The binder, a nanobody, covers a largely helical surface of a bacterial PIN family toxin from a toxin-antitoxin system. Nonpolar side chains from helices and loops form a patch there, bordered by charged residues.

Target sequence: MRPLRVVFDTNVYISAALFGRRAETVMQLASAGQIQLITSEVILAELERKLWEKMGWSESRAQLFSDTIRGLAEIIAPEIRLDVVPDDEGDNRIVECAVAGEANLIVTFDKDLLRLKSYKMIGIITPRQLTFYGLGDE

Starting nanobody: QLQLVESGGGLVQAGGSMRLSCAASGSISGYVMGWHRQAPGKQRELVAAIIDGDTSYDDSVKGRFTISRDNTKNTVYLQMNSLKVEDTAVYYCARVDLGPHLTVYWGQGTQVTVSS

Backbone model:
């Protein structure tokens, strides 16, 4: 059975950084072979900026967190620029990564992305919906 | 605009207790609420966070500090027990909106000084 290829938006990663139980759930899904994290350097750079600039983390702590993700995820370098959400370039970078990485799912808190429900056969779901998907395999 | 006002800080002997309060001018329900601290010459660090039924604590305060909230009063609390000199810092309340654009609102801070 092949793992689901999953792109997280940056705020999903921030939620995991704030709450250890959420981080543990993601690690359990990955180690059980249920998901494969997919990300890009653009997404990781935005995550680092948010942790440093808005959450008050040191730059070195933010980089350590992104390096941990880099060690778990497949890194994609998208060559296509998309304008799926005209008012949100960060969301467009998420969708670009998902398309280029052949993702099955985008996981997000962002209501604008969630309203799309899907894009090019890529499902767009909440973190809670991801855990129900994984629990359905148990 | 959202205002966060911390209170309850002051001077306390090591081993003592103190309760901090953070009054918000708007709703805190459904948001991540947190306490951060910044000691002299150090970077601001997360102390405790709460959203819905989830809490998180820095390892240095586990078992000694408790974060809680009262959504009807739009207030977040930090109960600090068994205080150590190392807990001396300015404590900041924060509200984090995990929406499409990460938004963090900070209070002005309250000083906690723990004397030996």

Initially, the binder's V32, A49 and I51 gather around target F19, while its third complementarity-determining region (CDR3) spans target N11, K54, M55 and F109. Numbering is sequential along each chain and follows no antibody scheme. Every structure and binding outcome here is computed, and none is measured. Each trial applies swaps to the reference, the best binder so far.

## Trial 1: CDR2 and position 104

The swaps are I to Y at position 50, D to Q at 54, S to Y at 56 and V to Q at 104. Binder I50 grazes target F19, and D54 and S56 rest against it. D54 also pairs with target R21 and R22, S56 hydrogen-bonds to target L18's backbone, and V104 touches target K54.

The set is predicted to impair binding greatly. No reliable pose emerges, but lost charge pairing and crowding near F19 are plausible causes.

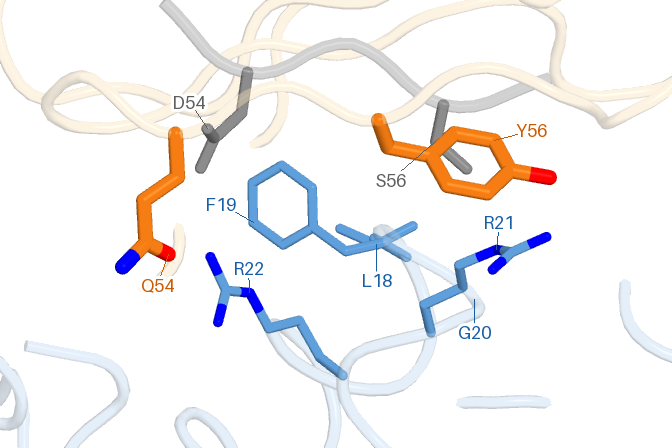
Swaps at positions 56 (S to Y) and 54 (D to Q), with old side chains gray, new ones orange, and target L18, F19, R21 and R22 blue. Dashes in these pictures mark polar contacts in a single prediction; some don't hold up in repeat predictions, and the text doesn't count them.

## Trial 2: Positions 51 and 100

I to V at position 51 shortens a residue touching target F19, and P to T at 100 replaces one touching target D110.

Together they are predicted to improve binding, and both enter the reference. Each keeps its partner, so the contacts leave the gain unexplained.

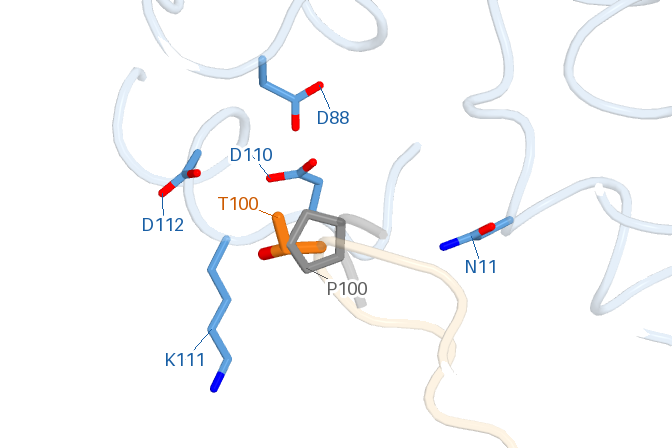
P to T at position 100, with target N11, D110 and K111.

## Trial 3: Positions 29 and 98

S to V at position 29, which has no stable contact, accompanies L to F at 98. The leucine lies against target N11, I14, S15 and F109, and its backbone hydrogen-bonds to N11.

A large impairment of binding is predicted. Binder V29 stays uninvolved, while F98 keeps those neighbors without the hydrogen bond and L102 loses target I14. The ring may unsettle this version of the loop.

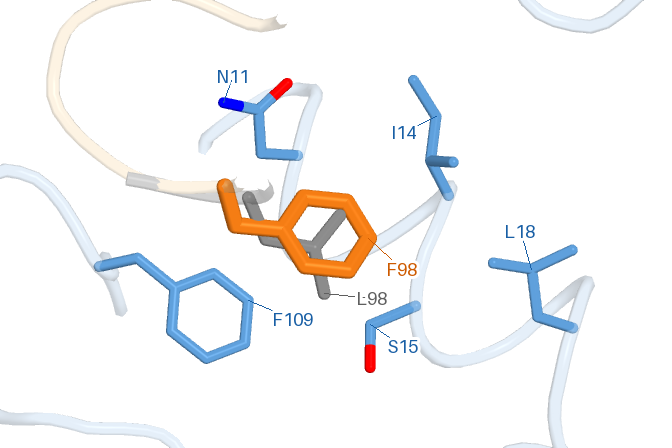
L to F at position 98, among target N11, I14, S15 and F109.

## Trial 4: Conservative swaps

L to F at position 98 joins I to L at 50, S to T at 56 and L to I at 102. Binder L98 contacts the target's N11 patch, I50 and S56 adjoin target F19, and L102 touches target I14, K50, K54 and M55.

These swaps are predicted to impair binding severely. The binder cannot be placed reliably, suggesting that shape matters even when chemistry is similar.

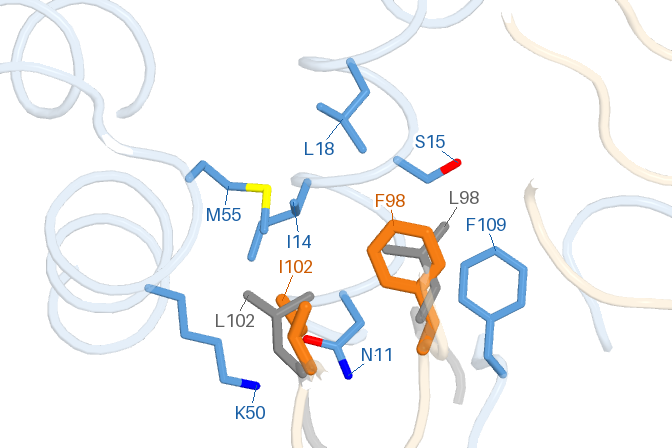
L to I at position 102 and L to F at 98, with target I14, K50, M55 and F109.

## Trial 5: Added positive charge

The swaps are D to K at position 52, V to A at 96, G to K at 99 and L to R at 102. Binder D52 has no stable partner, V96 touches target M55, G99's backbone bonds to target N11, and L102 sits between target I14, K50, K54 and M55.

This combination is predicted to impair binding sharply. The pose shifts: binder K99 meets target F109, A96 only brushes target M55, and R102 disengages. Positive charge probably suits the lysine-flanked leucine site poorly.

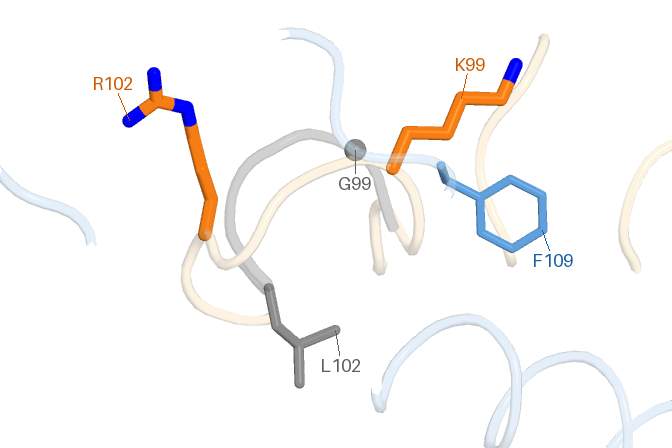
L to R at position 102 and G to K at 99, with target F109 and the old binder overlaid on the new pose.

## Trial 6: Swaps across the CDRs

V to Y at position 32 and S to R at 56 replace residues touching target F19. L to H at 98 and G to I at 99 replace residues whose backbones bond to target N11.

Predicted binding is greatly impaired, and no dependable pose results. Added bulk may obstruct both regions.

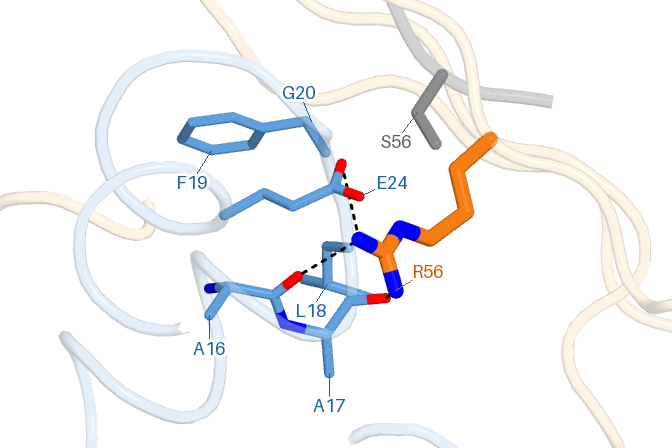
S to R at position 56, with target L18, F19 and E24.

## Trial 7: Aspartates in CDR3

G to D at position 99 comes with H to D at 101. The glycine's backbone bonds to target N11, and the histidine skims target N11 and D88.

The pair is predicted to improve binding and is carried forward. Binder D99 touches target F109. Binder D101 forms a salt bridge with target K50 and a backbone hydrogen bond to K54, and binder T100 trades target D110 for a backbone bond to N11. Attraction to the lysine probably outweighs repulsion from nearby target E46, though neither swap is tested alone.

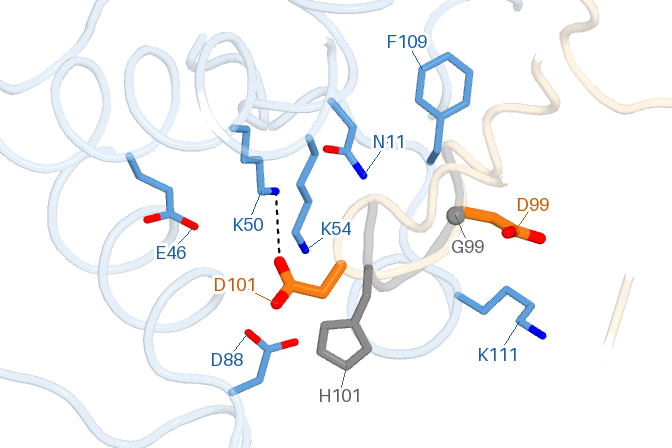
G to D at position 99 and H to D at 101, with target E46, K50, K54 and F109.

## Trial 8: Positions 32, 54, 98 and 100

V to K at position 32 and D to F at 54 alter neighbors of target F19, removing the aspartate paired with target R21 and R22. L to Y at 98 and T to I at 100 alter residues bonded through their backbones to target N11.

The prediction is severely impaired binding, with no trustworthy pose. Charge beside F19 and lost salt bridges could both contribute.

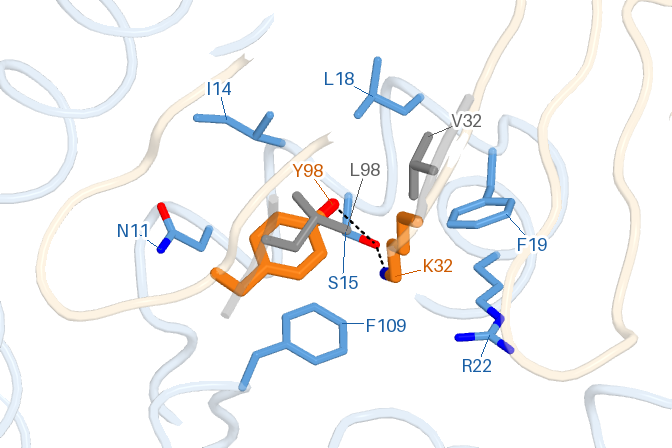
L to Y at position 98 and V to K at 32, with target N11, F19 and F109.

## Trial 9: Positions 96 and 104

V to L at position 96 and V to I at 104 enlarge residues touching target M55 and K54, respectively.

Predicted binding is essentially unchanged, so the reference stays. Both contacts persist. New framework hydrogen bonds may offset losses elsewhere, including binder D54's salt bridge to target R22.

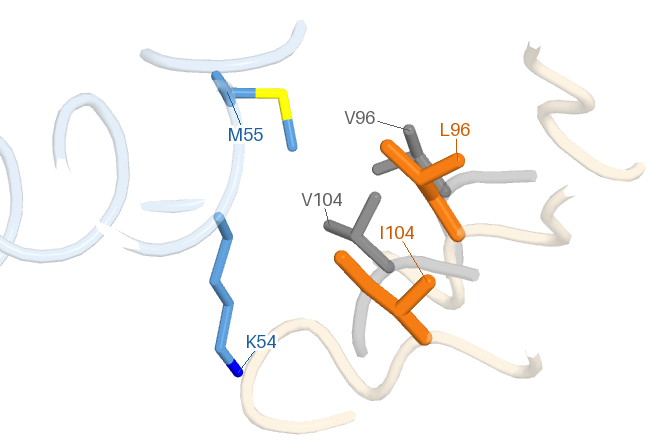
V to I at position 104 and V to L at 96, with target K54 and M55.

## Trial 10: Position 56 and the CDR3 tip

The swaps are S to G at position 56, L to W at 98, D to N at 99 and T to R at 100. Binder S56 bonds to target L18, L98 and T100 bond to target N11, and D99 touches target F109.

They are predicted to impair binding. In a shifted pose, binder R100 pairs with target D9 and D91, but G56 lacks the serine's bond and D101 loses target K50. The new salt bridges apparently do not compensate.

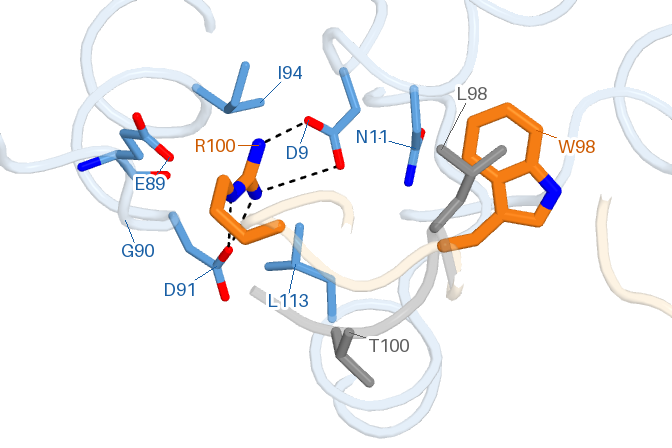
T to R at position 100 and L to W at 98, with target D9, N11 and D91 and the old binder overlaid on the new pose.

## Trial 11: Positions 52 and 98

D to G at position 52, which lacks a stable partner, joins L to F at 98, which contacts target N11, S15 and F109.

Binding is predicted to be impaired. Binder F98 adds target I14 and L18, but L102 loses I14 and D99 loses F109. The ring may gain contacts at its neighbors' expense.

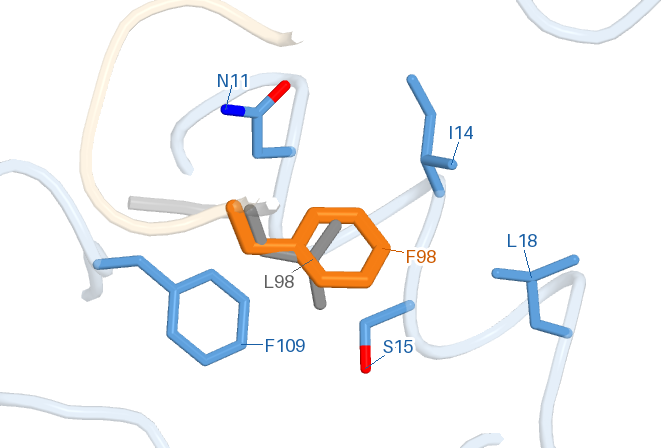
L to F at position 98, with target I14, L18 and F109.

## Trial 12: Positions 29 and 98 revisited

S to V at position 29 and L to F at 98 now meet a reference carrying the CDR3 aspartates. The serine has no lasting contact, and the leucine touches target N11, S15 and F109.

The pair is predicted to impair binding. Binder F98 reaches target I14 and L18, while D99, T100 and L102 lose contacts, again suggesting competition within the loop.

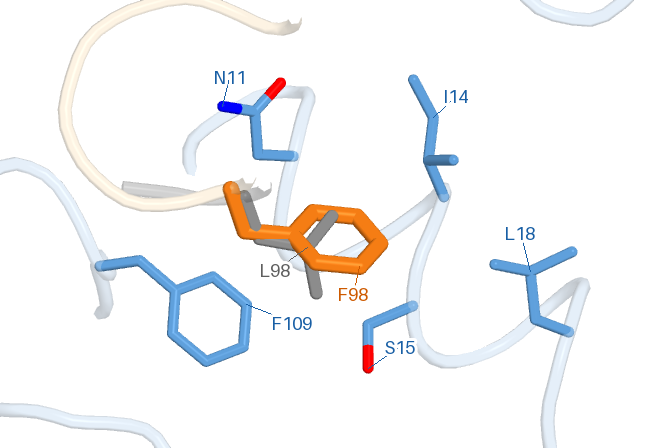
L to F at position 98, beside target N11, I14 and L18.

## Trial 13: Positions 53, 55, 96 and 98

G to T at position 53 and T to V at 55 accompany V to L at 96 and L to F at 98. Binder G53 has no consistent partner, T55 grazes target F19, V96 touches target M55, and L98 covers the target's N11 patch.

The combination is predicted to improve binding and becomes the reference. Binder F98 adds target I14 and retains its N11 bond, L96 keeps M55, and V55 brushes L18 and F19. Framework H36 and Q43 gain hydrogen bonds to the target backbone at K54 and G56. The accompanying swaps may help accommodate the ring, but none can be credited individually.

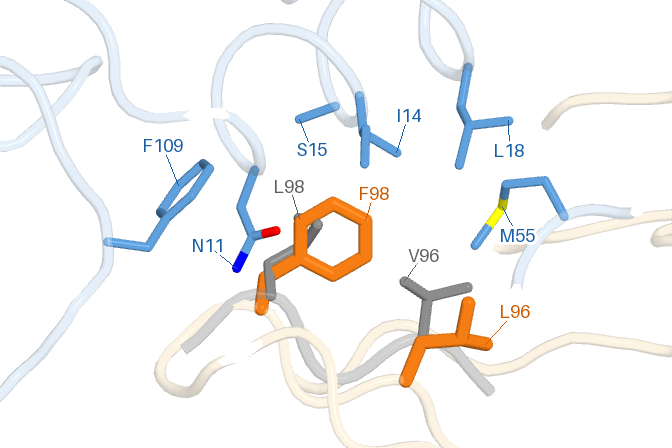
L to F at position 98 and V to L at 96, with target N11, I14, M55 and F109.

## Trial 14: Positions 52 and 101

The swaps are D to R at position 52 and D to W at 101. In this reference, the aspartates form salt bridges with target R22 and K50, respectively.

Replacing them is predicted to impair binding greatly. Binder R52 finds no stable partner, while W101 lies against target K50 and hydrogen-bonds to E46. Lost charge complementarity is the likely cost.

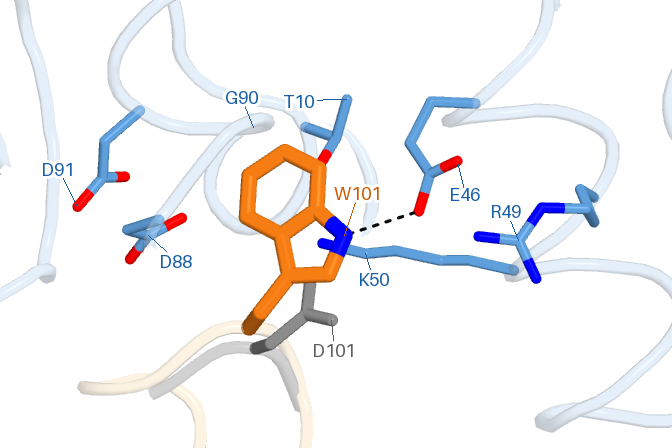
D to W at position 101, with target E46 and K50.

## Trial 15: Positions 52 and 104

D to E at position 52 lengthens a partner of target R22, and V to I at 104 enlarges a neighbor of target K54.

Little change in binding is predicted, and the reference stands. Binder I104 keeps its contact while E52 loses the salt bridge, suggesting that this bridge contributes little.

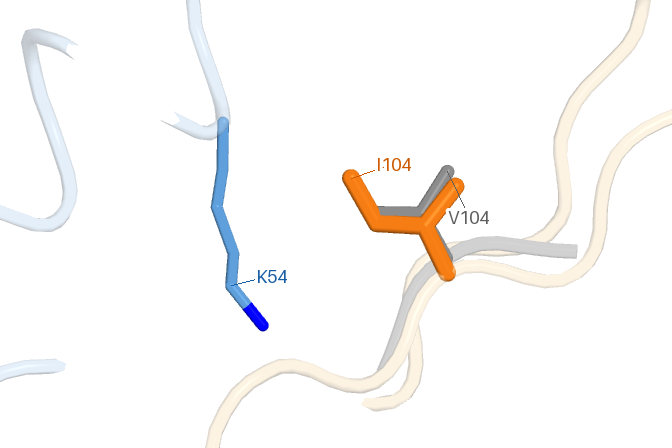
V to I at position 104, beside target K54.

## The resulting design and what the target favors

The best design comes from trial 13 and retains the swaps of trials 2 and 7. Together, these swaps are predicted to improve binding greatly over the start, and the interface is modelled with confidence.

Final nanobody: QLQLVESGGGLVQAGGSMRLSCAASGSISGYVMGWHRQAPGKQRELVAAIVDTDVSYDDSVKGRFTISRDNTKNTVYLQMNSLKVEDTAVYYCARLDFDTDLTVYWGQGTQVTVSS

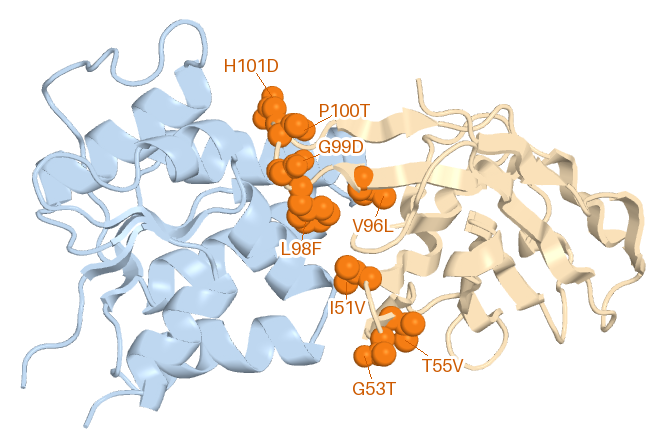
The final complex, with the target pale blue, the binder pale orange and side chains that differ from the start as orange spheres.

The predictions favor compact nonpolar side chains at binder positions 32, 49 and 51 around target F19, with serine at 56 bonding to target L18's backbone. Aliphatic residues at binder positions 96, 102 and 104 suit target M55 and the nonpolar stems of K50 and K54. Position 98 favors a hydrophobic residue whose backbone bonds to target N11, as binder T100's does. Phenylalanine is favored there only alongside the other swaps of trial 13.

At the rim, the models favor aspartates at binder positions 54, 99 and 101, which face target R22, K111 and K50 in the final complex. They disfavor combinations that strip these acids, add positive charge to CDR3, crowd target F19 or replace binder L102. Because swaps always come in groups, each single-position preference remains an inference.